User: How does this starting nanobody sit on its target, an HPr-rel-A system PqqD family protein from the Bacteroidota/Chlorobiota group?

Target: MPTLKIKTDIAISDTGFVFIPSTGDSFSVNPMGAELINLIKQGKQVDDIKKKILSSYTIDPATFEKDYYDFVRQLKQYNLLTEK

Nanobody: EVQLVESGGGVVQPGGSLRLSCAASGFTISTYAMYWYRQAAGIERELIASIASTGITTYVDSVKGRFTISRDNSENTMYLQMNSLRAEDTGLYYCAKDTNPNGSTFGLLRDSDLVWGQGTLVTVSS

Computed backbone of the complex, before any changes:
């Protein structure tokens, strides 16, 4: 996926609460997930996202890659992305 | 069948400590991501701590350094050690289980997919 776009109607609170007005669904993200969503919203590519997350948290690169793509899959499954 | 029962809440003075427990039945806690939420009166519940199946933990800034999430797999129980409690920590504390074992590090959780406990009340007041 070259560039991911998150739907613009998603609101994230300071506590990681996420509400989708169009579906009425609510979600939670932990602090790592909140930062990840913000980096995606900024238009960062996966290599830049990885660099930022690995510099900020103690997580090994293989775990990051697996869980990043699982997170993207979840965003698609929950219809939170504007494109594929 | 799947149940989460929180305990350990109570009244404590500012600066005090409490340890909350979340006893799980019907599943093995080490195979799922587990979460602590809290809810102050009149506001949305807030995810405050998470522990992935891999053991990776996260904390929101307001509790980082004061709260510690852990689990004891032999007791099938998750814990939240709360130190240096403040009035702002007052609320109903819930544990929650993800139904998806793969979504743990970043914690993307649809609230309708979570299994919730009943909550345990923590009151921090002088």
């Amino acid at each position: 996926m070259p560039t991911l776009k998150i739907k613009t109607d998603i609101a994230i609170s300071d506590t990681g609460f996420v509400f989708i007005p169009s579906t009425g669904d609510s979600f939670s993200v932990n602090p790592m997930g909140a930062e990840l969503i913000n980096l995606i919203k900024q238009g960062k590519q996966v290599d830049d996202i990885k660099k930022k997350i690995l510099s900020s948290y103690t997580i090994d690169p293989a775990t990051f890659e697996k869980d990043y793509y699982d997170f993207v899959r979840q965003l698609k499954q929950y219809n939170l992305l504007t494109e594929k | 069948e799947v149940q989460l029962v929180e305990s350990g809440g109570g009244v404590v003075q500012p600066g005090g400590s409490l340890r909350l427990s979340c006893a799980a039945s019907g599943f093995t806690i080490s195979t799922y991501a587990m979460y602590w939420y809290r809810q102050a009166a009149g506001i949305e519940r807030e995810l405050i701590a998470s522990i992935a199946s891999t053991g990776i933990t996260t904390y929101v800034d307001s509790v980082k350094g004061r709260f510690t999430i852990s689990r004891d797999n032999s007791e099938n129980t998750m814990y939240l050690q709360m130190n240096s409690l403040r009035a702002e920590d007052t609320g109903l504390y819930y544990c929650a289980k993800d139904t998806n074992p793969n979504g743990s590090t970043f914690g993307l959780l649809r609230d309708s997919d979570l299994v919730w406990g009943q909550g345990t009340l923590v009151t921090v007041s002088s």

Expert: Mostly through CDR3, whose Phe106 and Leu108 rest against the target's helices while Leu109 and Asp111 pair with a target strand, backbone to backbone. CDR2 and the framework add contacts alongside. Numbering is sequential along each chain. All structures and outcomes here are computational predictions, not experimental measurements. Each design is compared with its parent, the best so far.

User: What happens with Asn100 to Thr and Asp111 to Tyr?

Expert: The pair is predicted to be helpful, and this design becomes the parent. Tyr111 keeps the backbone bond to target Ser26 and trades aspartate's side-chain hydrogen bonds for broader packing that reaches target Phe17. Position 100 loses a glancing contact. Neither substitution can be credited alone.

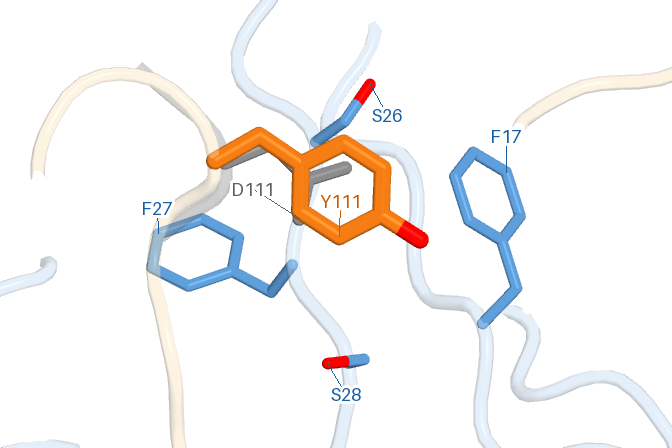
Asp111 to Tyr, old side chain gray and new orange, with target Phe17, Ser26, Phe27 and Ser28 in blue. Here and below, any dashes link polar atoms that lie close in one sampled model; the text counts only contacts that most of the models share.

User: And Ser104 to Tyr?

Expert: It is computed to be neutral, so the parent stays. The ring lies against target Gln74, which serine only grazes, but the added contact brings no evident benefit.

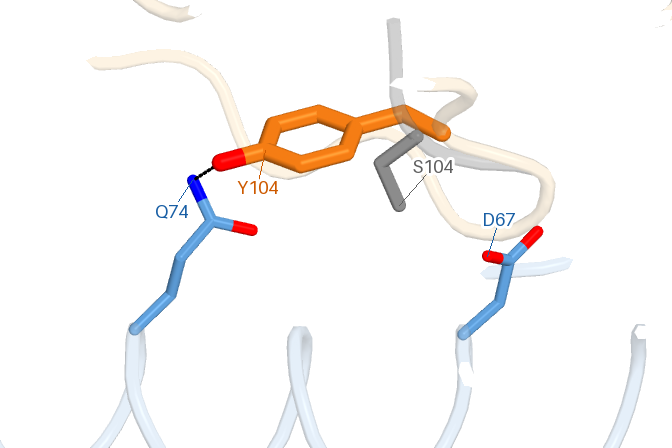
Ser104 to Tyr, with target Asp67 and Gln74.

User: What about Thr105 to Ser with Gly107 to Ala?

Expert: This is computed to be strongly favorable, and both substitutions carry forward. Ala107 settles against target Asn30 and takes over Phe106's backbone bond to it. Ser105 gives up some packing but keeps its hydrogen bonds to target Asn30 and Asp67, while binder Ser50 and Ile56 regain contacts. Alanine, being less flexible than glycine, may steady the loop, though this pair cannot separate the two effects.

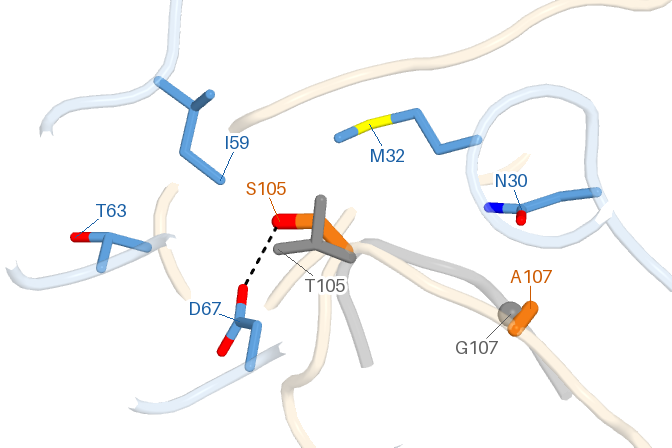
Thr105 to Ser and Gly107 to Ala, with target Asn30, Met32 and Asp67.

User: How about Thr99 to Arg with Tyr111 to Asp?

Expert: Together they are predicted to be harmless, without a gain, and are not kept. Position 99 has no lasting target contact either way. Asp111 loses the tyrosine's packing and strand bonds, so the contacts leave the tie unexplained.

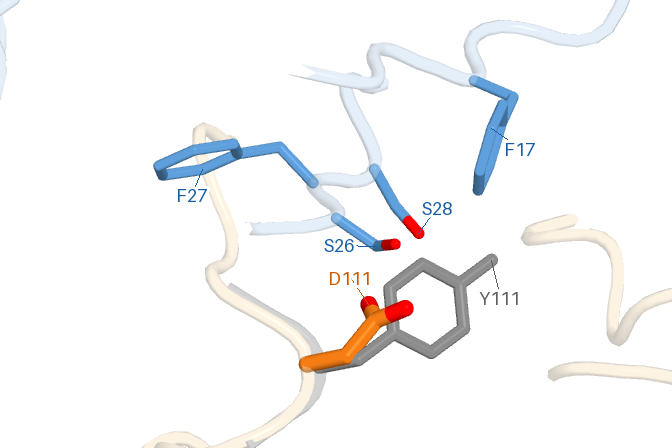
Tyr111 to Asp, with target Phe17, Ser26, Phe27 and Ser28.

User: What do Ile56 to Asn and Ser105 to Asn do?

Expert: They are predicted to be harmful. Asn56 loses isoleucine's hydrophobic contact with target Ile59. Asn105 reaches that residue and preserves serine's hydrogen bonds, but binder Ser50 loses its bond to target Asn30. A looser CDR2 may be the cost.

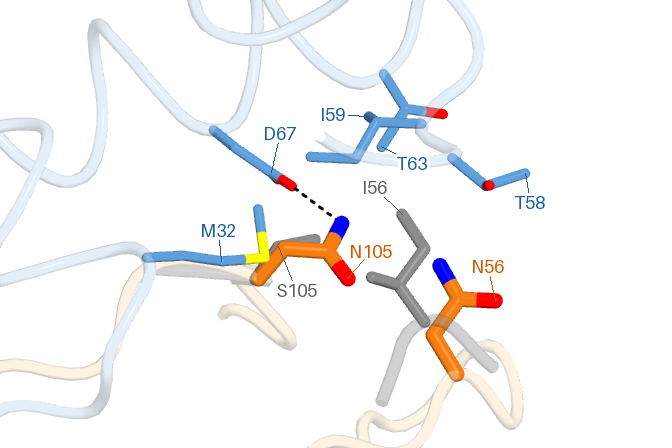
Ile56 to Asn and Ser105 to Asn, with target Met32, Ile59 and Asp67.

User: And Leu108 to Ile with Arg110 to Tyr?

Expert: That design is computed to be strongly unfavorable, and it cannot be placed reliably on the target. In the parent, Leu108 nestles among target Phe27, Phe71, Leu75 and Tyr78, and Arg110 forms a salt bridge with target Asp25. Branching nearer the backbone, losing the charge, or both could be responsible.

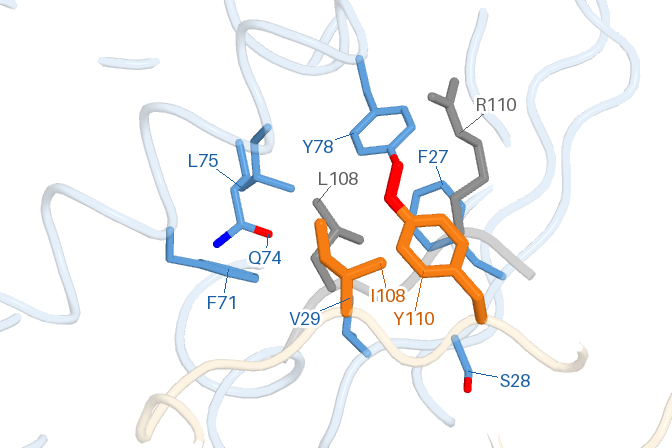
Leu108 to Ile and Arg110 to Tyr, with target Phe27, Phe71 and Tyr78.

User: What about Ile56 to Ser with Leu108 to Met?

Expert: The combination is computed to be unfavorable. Methionine still occupies the hydrophobic patch, exchanging target Leu75 for Val29 and Leu80. The small, polar Ser56 lets go of target Ile59, and neighboring binder contacts disappear too. Either substitution could account for the loss.

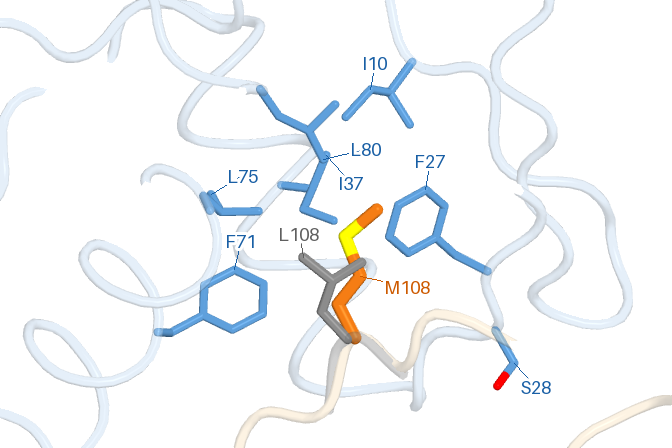
Leu108 to Met, with target Phe27, Phe71, Leu75 and Leu80.

User: How do Phe106 to Met and Leu108 to Gln fare?

Expert: They are predicted to be very harmful, leaving no dependable bound arrangement. The parent's Phe106 fills a pocket lined by target Leu36, Ile53, Phe64, Tyr68 and Phe71. Removing that ring while putting a polar amide at 108 probably undermines both hydrophobic contacts.

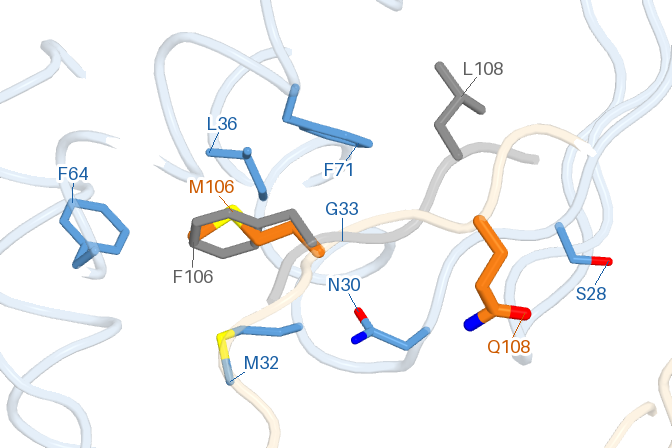
Phe106 to Met and Leu108 to Gln, with target Leu36, Phe64 and Phe71.

User: And Phe106 to Met with Ser104 to Ile?

Expert: This pairing is predicted to be harmful. Met106 retains most pocket contacts but falls short of target Ile53, suggesting that it fills the space less well than a ring. Ile104 swaps packing against target Asp67 for a backbone bond to target Asn30, and may share the blame.

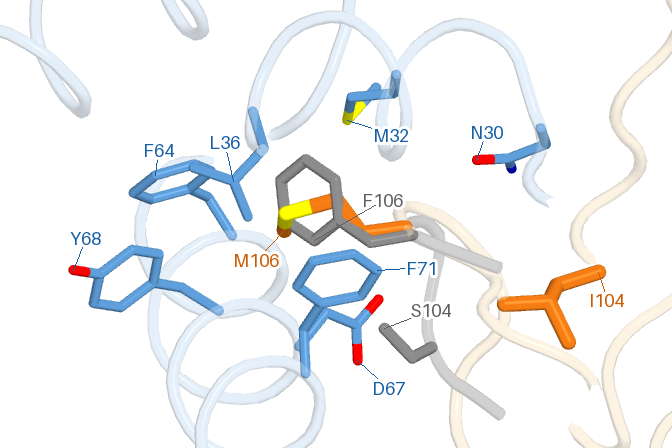
Phe106 to Met and Ser104 to Ile, with target Asn30, Phe64 and Asp67.

User: What comes of Ala107 to Arg with Leu108 to His?

Expert: The result is computed to be highly unfavorable, with no trustworthy placement. Arginine may crowd target Asn30 where alanine fits closely, and polar histidine may suit leucine's hydrophobic patch poorly.

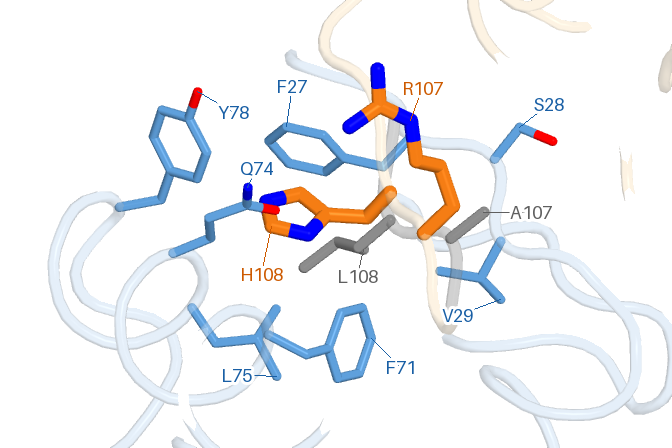
Ala107 to Arg and Leu108 to His, with target Phe27, Phe71 and Tyr78.

User: What about Ser105 to His alone?

Expert: It is predicted to be harmful. Histidine keeps the bonds to target Asn30 and Asp67 and adds contact with target Ile59, yet binder Ser50 loses its hydrogen bond. Extra bulk here may nudge CDR2 aside, as the asparagine design also suggests.

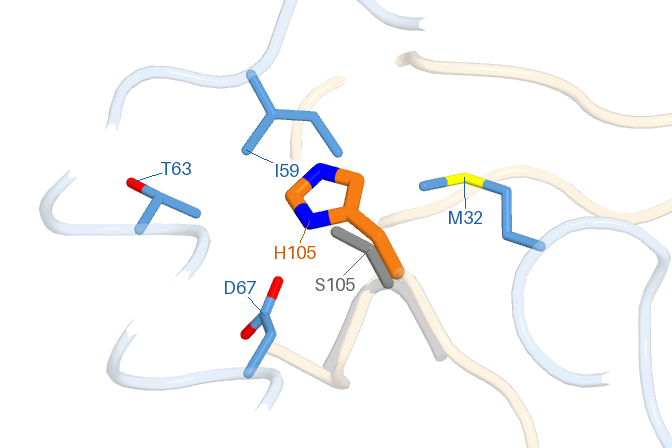
Ser105 to His, with target Met32, Ile59, Thr63 and Asp67.

User: And Arg110 to Tyr by itself?

Expert: The substitution is computed to be unfavorable. The salt bridge with target Asp25 becomes a hydrogen bond, and binder Tyr111 loses its hold on target Ser26 and Phe27. The charge pair may help seat this stretch along the strand.

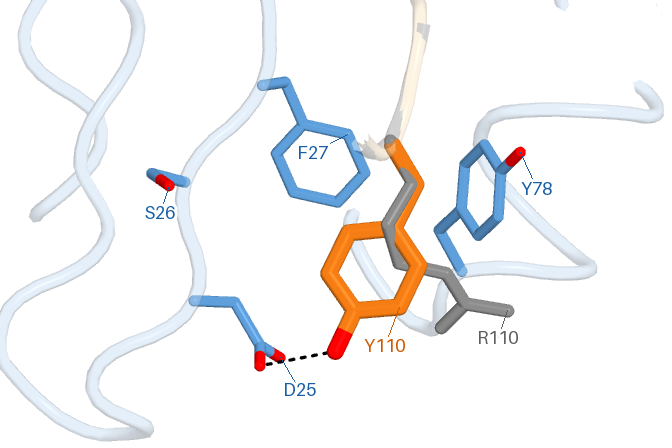
Arg110 to Tyr, with target Asp25, Ser26, Phe27 and Tyr78.

User: How about Tyr59 to Pro with Asn102 to Asp?

Expert: These are predicted to be harmful. The original residues merely brush target Pro31 and Gln74, so losing those contacts explains little. Proline might distort CDR2, since binder Thr58 also parts from target Met32.

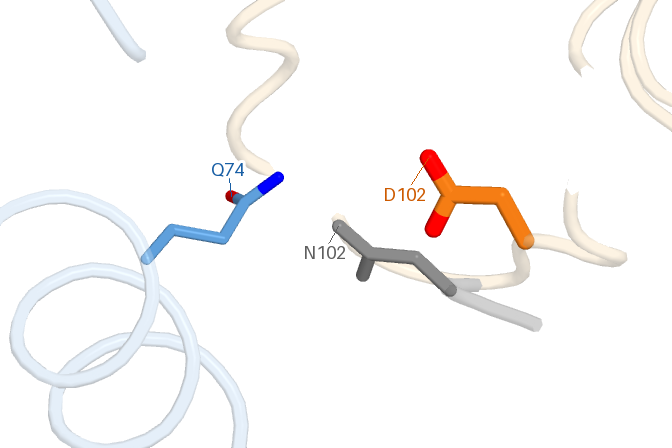
Asn102 to Asp, with target Gln74.

User: What happens with Ser105 to Arg and Leu108 to Arg?

Expert: The design is predicted to be severely harmful to binding, and its position on the target is uncertain. Arg108 would bring charge into leucine's hydrophobic patch, while Arg105 may be too large for serine's place beside target Asp67.

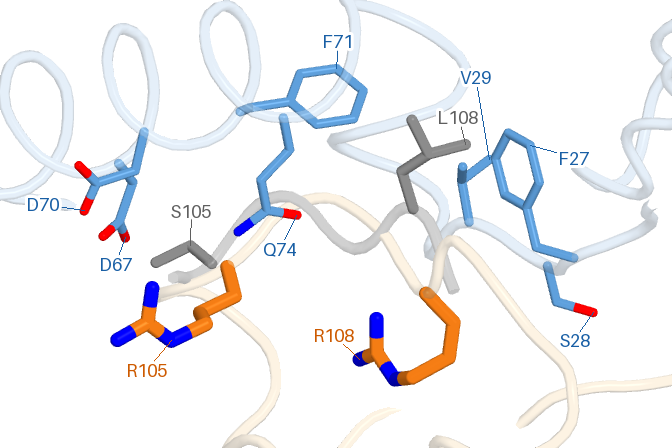
Ser105 to Arg and Leu108 to Arg, with target Phe27, Asp67 and Phe71.

User: And Asn102 to Asp with Tyr111 to Arg?

Expert: This is computed to be unfavorable. Asp102 gains a backbone bond with target Lys66 but approaches target Asp70, where like charges may repel. Arg111 preserves most of tyrosine's contacts, apart from packing against target Ser28. Their separate effects are unresolved.

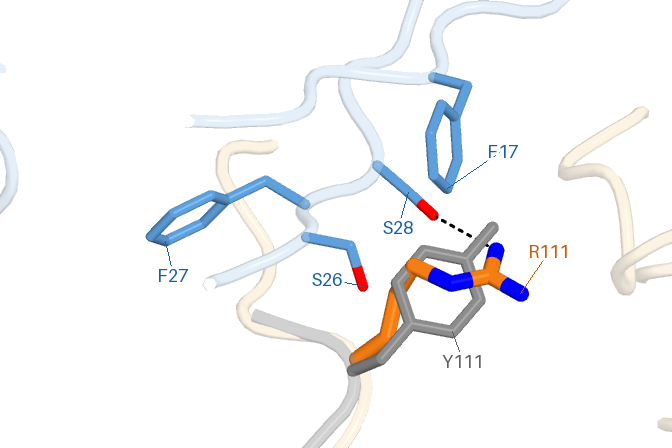
Tyr111 to Arg, with target Phe17, Ser26, Phe27 and Ser28.

User: What does Tyr111 to Leu do?

Expert: Leucine is predicted to be harmless but no better, so tyrosine stays. The backbone bond to target Ser26 survives, while contacts with target Phe17 and Ser28 go. The ring appears dispensable.

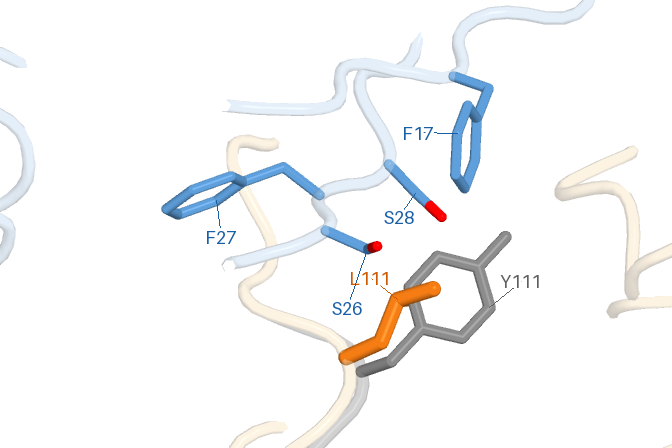
Tyr111 to Leu, with target Phe17, Ser26, Phe27 and Ser28.

User: What about Thr100 to His?

Expert: It is computed to be favorable, making this design the parent. Neither residue touches the target consistently, so contacts do not explain the gain. An effect on the loop's own shape is possible.

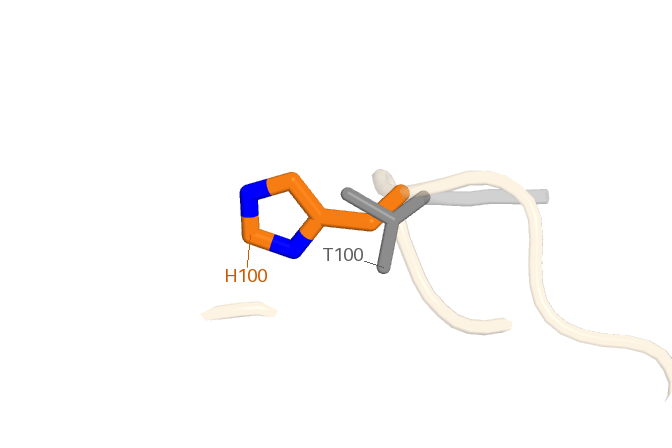
Thr100 to His, with no target residue near enough to draw.

User: And Ala107 to Gly?

Expert: That reversal is predicted to be very harmful. Glycine only skims target Asn30, the backbone bond shifts back to binder Phe106, and three CDR2 residues lose contacts. This isolates alanine's contribution: one methyl group seems to supply both packing and backbone restraint.

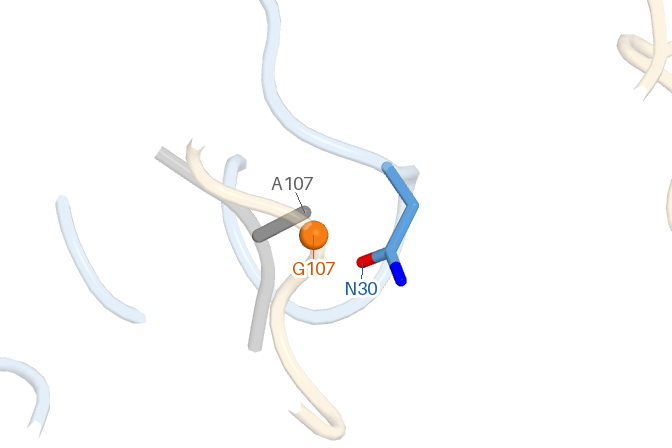
Ala107 to Gly, with target Asn30.

User: How does the binder's Thr58 to Met fare?

Expert: It is computed to be unfavorable. Methionine keeps threonine's contacts with target Pro31 and Met32 and adds target Asn30 and Tyr57, so the contacts offer no clear reason.

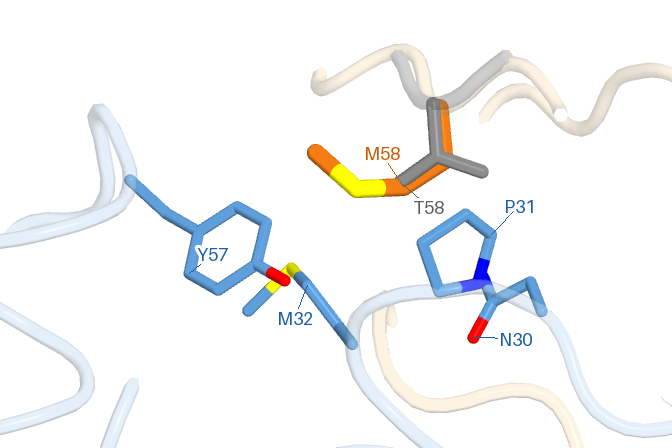
Thr58 to Met, with target Asn30, Pro31, Met32 and Tyr57.

User: Which design is best overall?

Expert: The one combining Asn100 to His, Thr105 to Ser, Gly107 to Ala and Asp111 to Tyr. It is computed to be far more favorable than the start, with a confidently modelled interface.

Its sequence: EVQLVESGGGVVQPGGSLRLSCAASGFTISTYAMYWYRQAAGIERELIASIASTGITTYVDSVKGRFTISRDNSENTMYLQMNSLRAEDTGLYYCAKDTHPNGSSFALLRYSDLVWGQGTLVTVSS

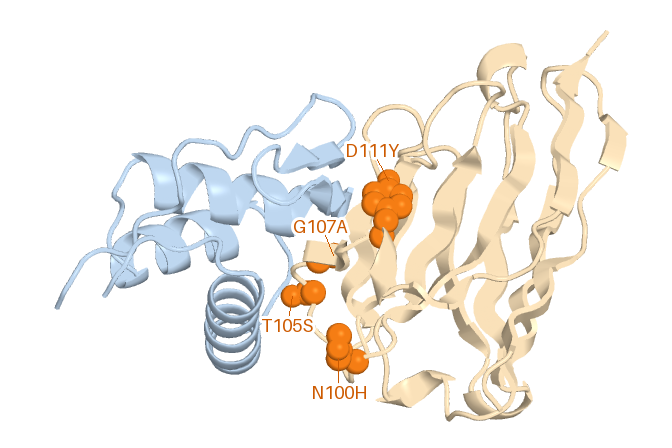
The final complex, target pale blue and binder pale orange, with side chains that differ from the start as orange spheres.

User: What does this target want from a binder?

Expert: The predictions favor a CDR3 with phenylalanine at 106 in the pocket between the target's helices, leucine at 108 on the adjoining aromatic patch, and alanine between them against target Asn30. They also favor a small serine at 105 bonding to target Asp67, and arginine at 110 pairing with target Asp25. Positions 109 and 111 bond to the target strand through their backbones, with some freedom of side chain at 111. Histidine is preferred at 100, for reasons that remain unclear.

They argue against glycine at 107, bulk at 105, and disturbing CDR2 around Ile56 and Thr58. Polar or charged residues at 108 also look best avoided, although that evidence comes only from paired substitutions.